# Mutating a minibinder against calpastatin

The target was calpastatin: MTDDPWNLHRFVEAQEPVIDDVKAELRAGRKRTHWLWYVFPQMEGLGRSQMAQRYAISSQEEAAAYLAHPTLGPRLRECTAIVNAVEGRSANEIFGSPDDLKFRSSMTLFDAVADDSTPFGTALERYYDGEPDPKTLERLGES

The starting minibinder had 63 residues: QISRASRDEILEQLSDLEYRIDEFRRAAEEPRSGEGLAKLRQEAEYVIRASRALLRAIREAAQ

Predicted structure:
Amino acid sequence: MTDDPWNLHRFVEAQEPVIDDVKAELRAGRKRTHWLWYVFPQMEGLGRSQMAQRYAISSQEEAAAYLAHPTLGPRLRECTAIVNAVEGRSANEIFGSPDDLKFRSSMTLFDAVADDSTPFGTALERYYDGEPDPKTLERLGES
Amino acid sequence: QISRASRDEILEQLSDLEYRIDEFRRAAEEPRSGEGLAKLRQEAEYVIRASRALLRAIREAAQ
């Protein structure tokens, strides 16, 4: 029996073997390996692949629980701060296509649900001219 | 001839496939007794599934 009604453990398990590599890639300003789905998750309904569906956030409540999680919340904020510290590169140069659009969706989600949205709102301002992902906002209005 | 949306879908499916290939390689490199072959078979089945999804995305883009 677990106290994890959203199965947030799926994110912890996916991140555990690679999180140091993730941070190194972000500090270098260039994503090189495949981890976007579970490091910067987005709302359900936006991606169609099995990985996108497996690591989709189902609701505002799940996103809030993710931020409150003692491992996942601080990790997301740290990774976002690393991205925000990258100089001289666009989101597309950092993440490639279509991962740059998934990052926008992720930042839009967490900016909308966080009490302190600073790192997420900063990413939107820095990389997307402050423009949130309208599909994410639509999904949040439905959930 | 390929729309931006179709190209993004193909690339998303390709990323899933690449992840599954990486997981297969990790499983093949780990020194595990007893369960190593079953894990490799499971990862191979995931690779097949991801390959089929990629092919479907390409076929849809051709329409």
């Amino acid at each position: 029996m677990t106290d994890d009604p959203w199965n947030l453990h799926r994110f912890v398990e996916a991140q555990e073997p690679v999180i140091d590599d993730v941070k190194a890639e972000l500090r270098a300003g260039r994503k090189r390996t495949h981890w976007l789905w579970y490091v910067f998750p987005q709302m359900e309904g936006l991606g169609r692949s099995q990985m996108a569906q497996r690591y989709a956030i189902s609701s505002q409540e799940e996103a809030a629980a993710y931020l409150a999680h003692p491992t996942l919340g601080p990790r997301l904020r740290e990774c976002t701060a690393i991205v925000n510290a990258v100089e001289g590169r666009s989101a597309n140069e950092i993440f490639g296509s279509p991962d740059d659009l998934k990052f926008r969706s992720s930042m839009t989600l967490f900016d909308a649900v966080a009490d302190d949205s600073t790192p997420f709102g900063t990413a939107l301002e820095r990389y997307y001219d402050g423009e949130p992902d309208p599909k994410t906002l639509e999904r949040l209005g439905e959930s | 001839q390929i729309s931006r949306a179709s190209r993004d879908e193909i690339l998303e499916q390709l990323s899933d496939l690449e992840y599954r290939i990486d997981e297969f390689r990790r499983a093949a490199e780990e020194p595990r007794s007893g369960e190593g072959l079953a894990k490799l078979r499971q990862e191979a089945e995931y690779v097949i599934r991801a390959s089929r999804a990629l092919l479907r995305a390409i076929r849809e883009a051709a329409q």

Every gain, loss and tie described here is a computational estimate, as is every structure, and none was measured.

## R49L and E60W

Next to the starting design, which served as the first parent, the R49L/E60W variant was predicted to bind about equally well. On the binder's second helix, R49 had rested against target Q50, and E60 had formed a salt bridge with target R48. Neither replacement kept a steady contact, suggesting that these interactions contributed little. The parent was kept.

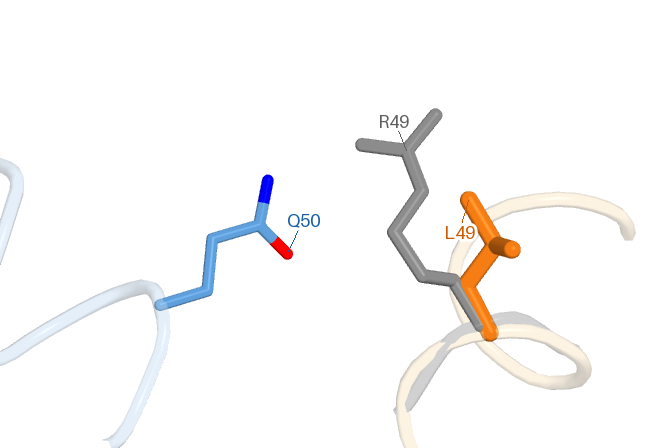
R49L beside target Q50, with the old side chain in gray, the new one in orange and the target in blue. Each close-up shows one of several predicted models, with close polar atoms joined by dashes; only those that persist from model to model count as bonds in the text.

## D8W and Q13L

The D8W/Q13L variant's predicted affinity sank below the parent's. On the first helix, W8 extended the aspartate's contact with target P98 to S97 and L101, while L13 stayed against target S49. Elsewhere, binder E12 picked up target G47, but binder E18 lost its hydrogen bond to target H34. Neither mutation could be blamed individually, and both were dropped.

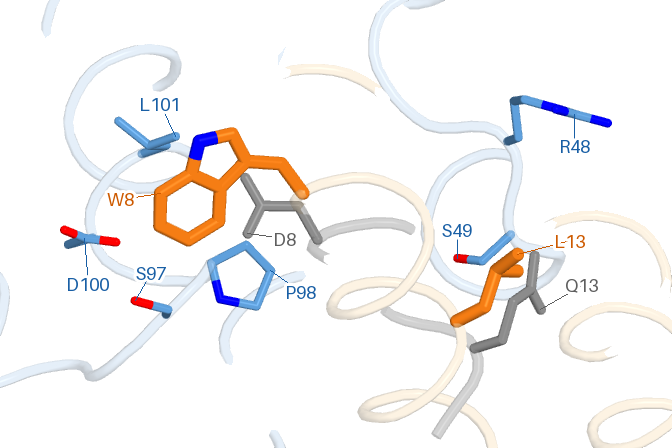
D8W and Q13L with target R48, S49, S97, P98 and L101.

## Y19H and A62N

Combining Y19H with A62N gave a predicted loss of affinity. Y19, on the first helix, had lain against target H34, W37, Y38 and M51, and the smaller, more polar histidine no longer reached Y38. Binder E12 gained a hydrogen bond to target W37 but stopped packing against K102. Position 62, on the second helix, had no lasting contact either way, so Y19H was the likelier cause. Neither was kept.

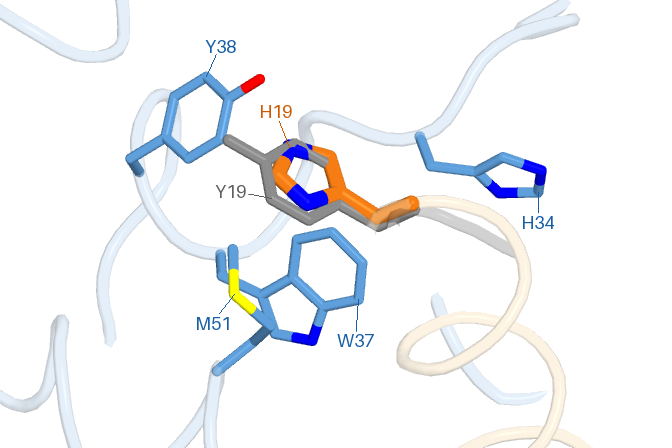
Y19H among target H34, W37, Y38 and M51.

## Y19G

Compared with the parent, the Y19G variant was predicted to bind worse, and it was set aside. It could not be placed reliably on the target, so there were no new contacts to read. Glycine removes the ring that had covered the target's aromatic residues and M51, and it also tends to destabilize helices. Either effect could have contributed.

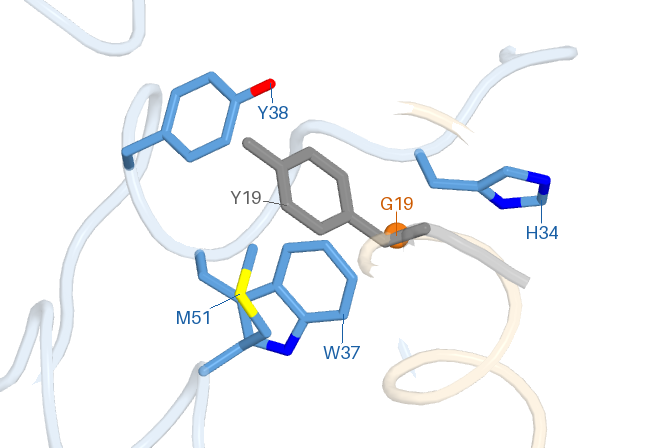
Y19G with target H34, W37, Y38 and M51.

## E9L

The E9L variant's computed affinity stayed about level with the parent's. Leucine leaned on target R48 from the first helix much as glutamate had, although binder E12 lost a hydrogen bond to target S49. The glutamate had made no salt bridge with R48, which may be why its charge was dispensable. The parent remained unchanged.

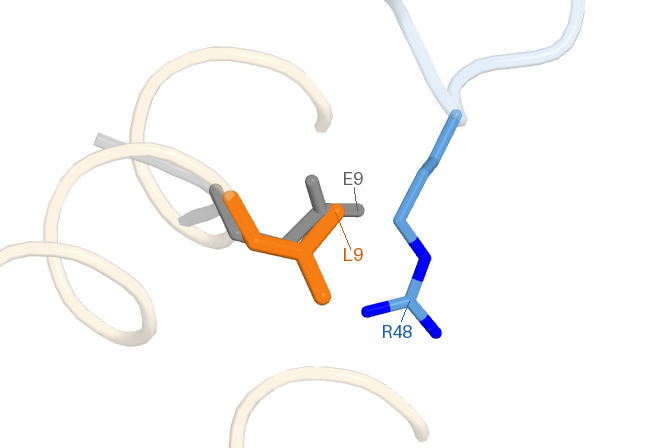
E9L next to target R48.

## A5E and E9D

A5E together with E9D brought a predicted gain in affinity. D9 still lay against target R48 and now formed a salt bridge with it, as though the shorter side chain held its carboxylate in a better place. Binder E12 again lost a hydrogen bond to target S49. Position 5, on the first helix, made no steady contact before or after. The bridge was the more obvious explanation, but a longer-range effect of E5 could not be excluded. This design became the parent.

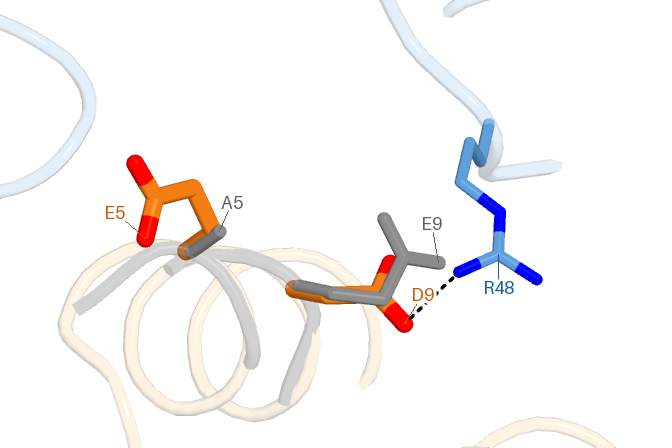
E9D and A5E, shown with target R48.

## D8Q and E12T

Against the new parent, the D8Q/E12T variant was predicted to bind far worse, and no dependable binding mode emerged. Binder D8 had touched only target P98, whereas E12 had fitted against target G47 and S49, hydrogen-bonded to the R48 backbone and paired with K102. Threonine has neither the reach nor the charge for that job, making E12T the stronger suspect. Both mutations were discarded.

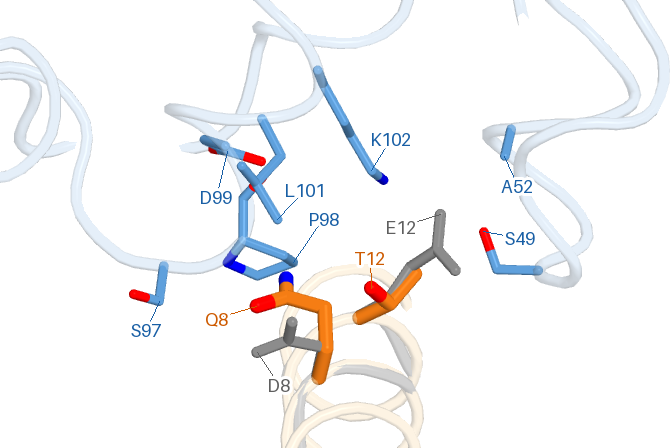
E12T and D8Q superimposed on the parent's pose, near target S49, P98, L101 and K102.

## D8F

With D8F alone, the modelled affinity rose above the parent's. Phenylalanine kept the contact with target P98 and added L101, and binder D16 gained a hydrogen bond to target W37. Proline and leucine offer a nonpolar surface that presumably suited a ring better than a carboxylate. The earlier tryptophan had reached this patch too, so its bulk or the accompanying Q13L may have cancelled the benefit. F8 was carried forward.

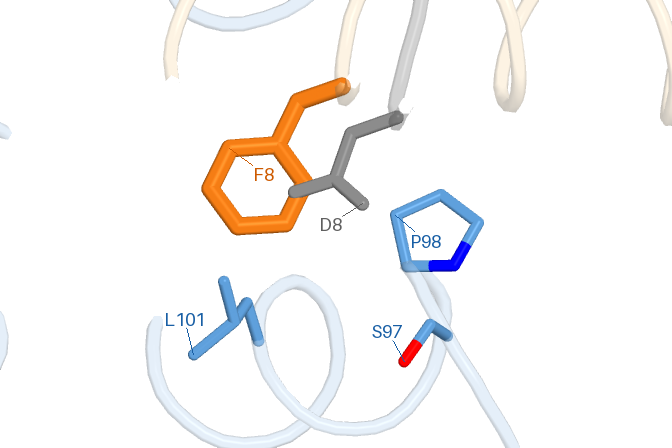
D8F beside target S97, P98 and L101.

## E18K and D22L

The E18K/D22L design showed a predicted drop in affinity. On the first helix, K18 remained against target H34, while L22 gave up the aspartate's glancing contact with it. These small contact changes did not explain the result, although removing acidic groups and adding a positive charge may have been unfavorable near the histidine. The parent was retained.

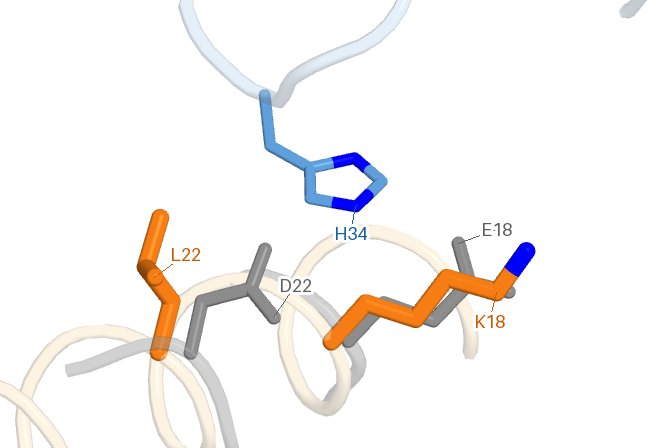
E18K and D22L with target H34.

## E12D and A62L

Relative to the parent, the E12D/A62L variant was expected to bind worse. D12 preserved the salt bridge to target K102 and the hydrogen bonds to the R48 and S49 backbone, but lost the glutamate's packing against G47, S49 and K102. Binder D16 settled against target S49 and lost its hydrogen bond to W37. Since L62 made no steady contact, the length of residue 12 seemed to matter as well as its charge. Neither mutation was adopted.

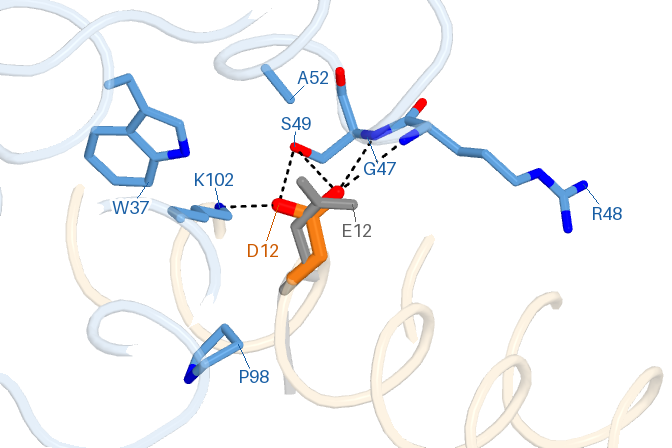
E12D among target G47, R48, S49 and K102.

## S15I and D16V

The S15I/D16V variant's predicted affinity fell far below the parent's, and its position on the target became uncertain. On the first helix, S15 had only grazed target H34, W37 and P98, but D16 had hydrogen-bonded to W37, S49 and the backbone of Q50 and M51. An aspartate is well suited to backbone amides at the start of a helix, and a valine side chain cannot bond to them. Crowding by I15 was also possible. The pair was dropped.

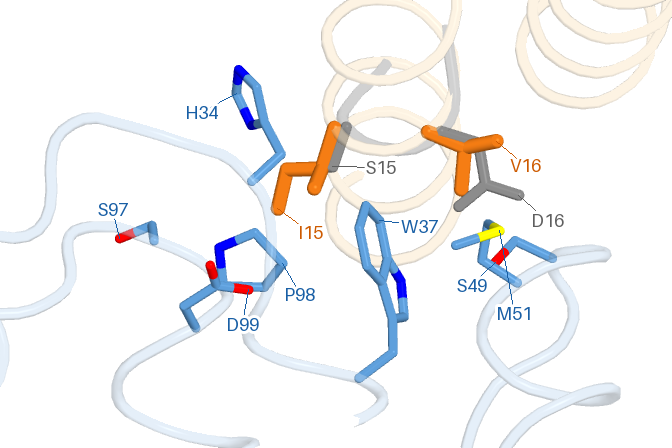
D16V and S15I overlaid on the parent's pose, with target H34, W37, S49, M51 and P98.

## R4S and F8Y

R4S with F8Y produced a computed gain in affinity. Y8 held on to target P98 and L101, added packing against K102 and formed a hydrogen bond with Q42. Tyrosine thus appeared to keep the advantage of the ring while its hydroxyl found a polar partner. Position 4, on the first helix, had no persistent contact as either residue, though a contribution from R4S was not ruled out. Both mutations passed into the parent.

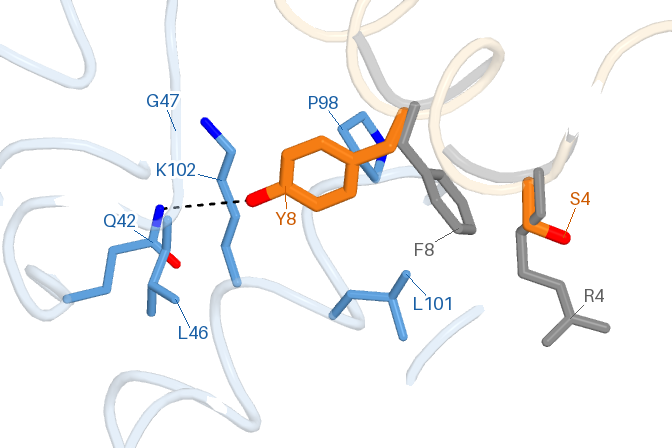
F8Y and R4S with target Q42, P98, L101 and K102.

## E18M and Y19F

Beside this parent, the E18M/Y19F variant was predicted to bind about as well. M18 took over the glutamate's contact with target H34, while F19 lost H34 but stayed on W37 and M51. Unless the mutations offset each other, neither the charge at 18 nor the hydroxyl at 19 was essential. The parent stood.

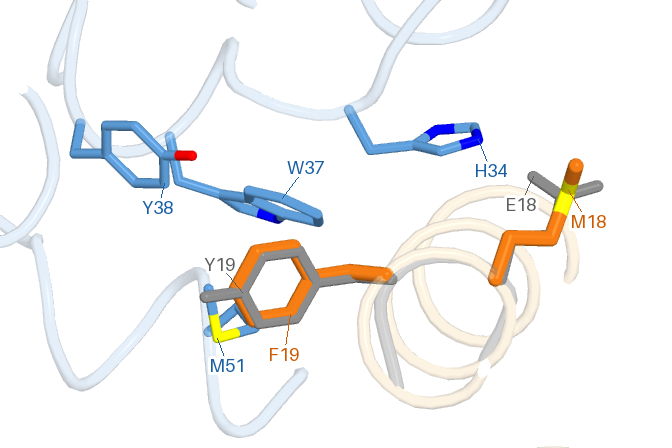
Y19F and E18M near target H34, W37, Y38 and M51.

## Y19L

The Y19L variant's modelled affinity dropped far below the parent's. Leucine touched target H34, W37 and M51 just as tyrosine had, so the list of partners did not account for the loss. Given that phenylalanine had been tolerated and the histidine and glycine designs had fared worse, a flat, largely nonpolar six-membered ring probably fitted this surface best. Y19 was retained.

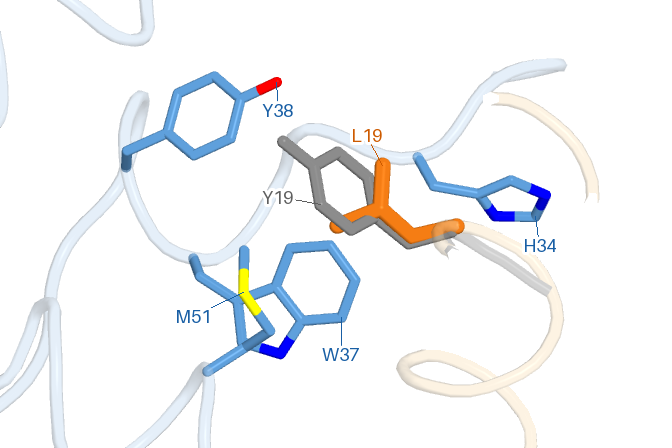
Y19L beside target H34, W37, Y38 and M51.

## Y8H and E60A

Pairing Y8H with E60A led to a predicted loss of affinity. H8 still met target P98 and L101, but lacked the tyrosine's hydrogen bond to Q42 and its contact with K102. A60 gave up the salt bridge to target R48. That bridge had been lost without evident cost in the R49L/E60W design, which pointed toward the smaller ring at position 8 without proving it responsible. Neither change was kept.

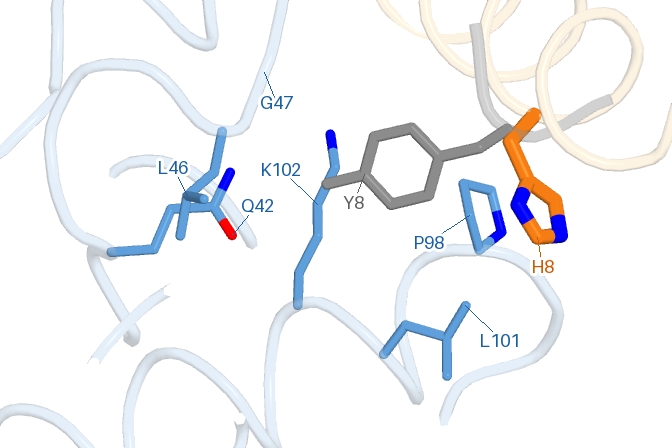
Y8H with target Q42, P98, L101 and K102.

## Q13T and D22Y

Next to the parent, the Q13T/D22Y variant was computed to bind worse. T13 contacted target R48 instead of S49, and Y22 found no steady partner. Binder D9, E12 and D16 gained contacts around target R48 and S49, but D16 lost its hydrogen bonds to S49 and the Q50 backbone, and binder L11 left target S97. The disturbance at D16 may have outweighed the additions, whichever mutation caused it. The parent was unchanged.

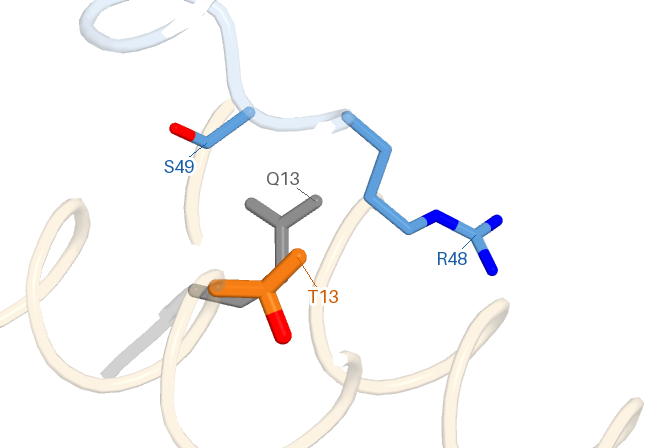
Q13T beside target R48 and S49.

## L11F and D16K

The L11F/D16K variant's predicted affinity sank far below the parent's, with no trustworthy model of the complex. L11, on the first helix, had sat against target S97 and P98, where phenylalanine might have been too large. K16 put a long, positive side chain where a short carboxylate had bonded to target S49 and the Q50 and M51 backbone. As with D16V, losing those bonds was a plausible cause, and the design was discarded.

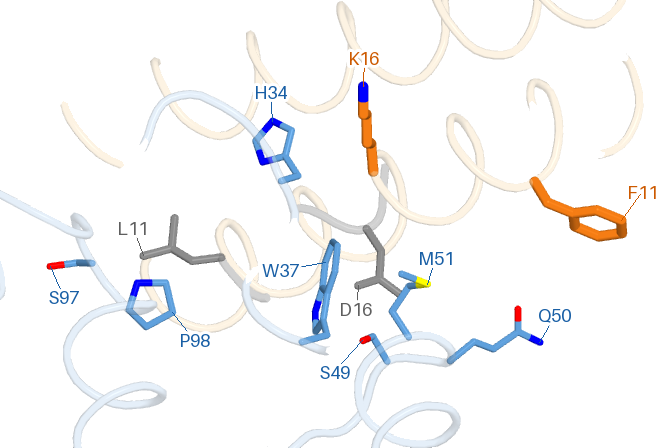
D16K and L11F placed on the parent's pose, with target S49, Q50, M51, S97 and P98.

## D22E

D22E left the predicted affinity roughly at parity with the parent. The longer glutamate packed against target H34 and hydrogen-bonded to it, where aspartate had only brushed it. A bond at the edge of an interface competes with water and restrains a flexible side chain, which may explain why it brought no clear benefit. The mutation was not carried forward.

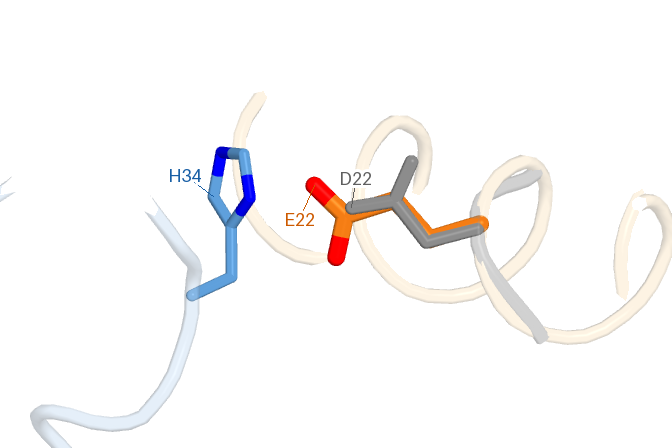
D22E next to target H34.

## The final design

The best design overall was the one formed by adding R4S and F8Y: QISSESRYDILEQLSDLEYRIDEFRRAAEEPRSGEGLAKLRQEAEYVIRASRALLRAIREAAQ

It differed from the start by R4S, A5E, D8Y and E9D. Its predicted binding was far better than the starting design's, and its interface was modelled with confidence.

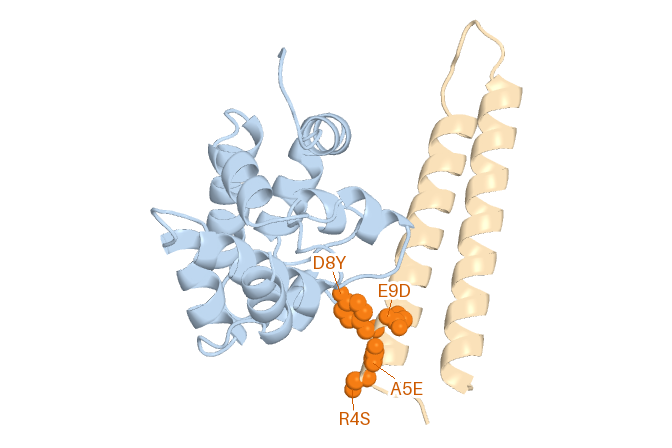
The whole final complex, with the target in pale blue, the binder in pale orange and the side chains that differ from the start as orange spheres.

## What the predictions favor against calpastatin

The predictions favored a binder whose first helix presented acidic side chains to the target's G47 to M51 segment, with an aromatic residue on either side. At the center, binder position 12 was best as glutamate, long enough to pack against the loop while bonding to its backbone and pairing with target K102. Position 16 was best as aspartate, bonding to target S49 and the Q50 and M51 backbone. Every design that replaced either lost predicted affinity, usually by a wide margin, although each also carried a second mutation.

On one side, binder position 8 favored phenylalanine against target P98 and L101, and apparently tyrosine still more, since it also reached Q42. On the other, position 19 favored tyrosine or phenylalanine against target W37 and M51. Supporting contacts came from binder D9, bridging to target R48, from L11, against target S97 and P98, and from Q13, against target S49.

The changes to avoid were shortening or neutralizing binder E12, putting a nonpolar or positive residue at 16, and replacing the ring at 19 with leucine, glycine or probably histidine. Designs with tryptophan or histidine at 8, substitutions at 13, lysine at 18 or hydrophobic residues at 22 also fared worse, though these were seen only in pairs. The second helix's contacts seemed dispensable, and an added hydrogen bond to target H34 did not by itself improve predicted binding.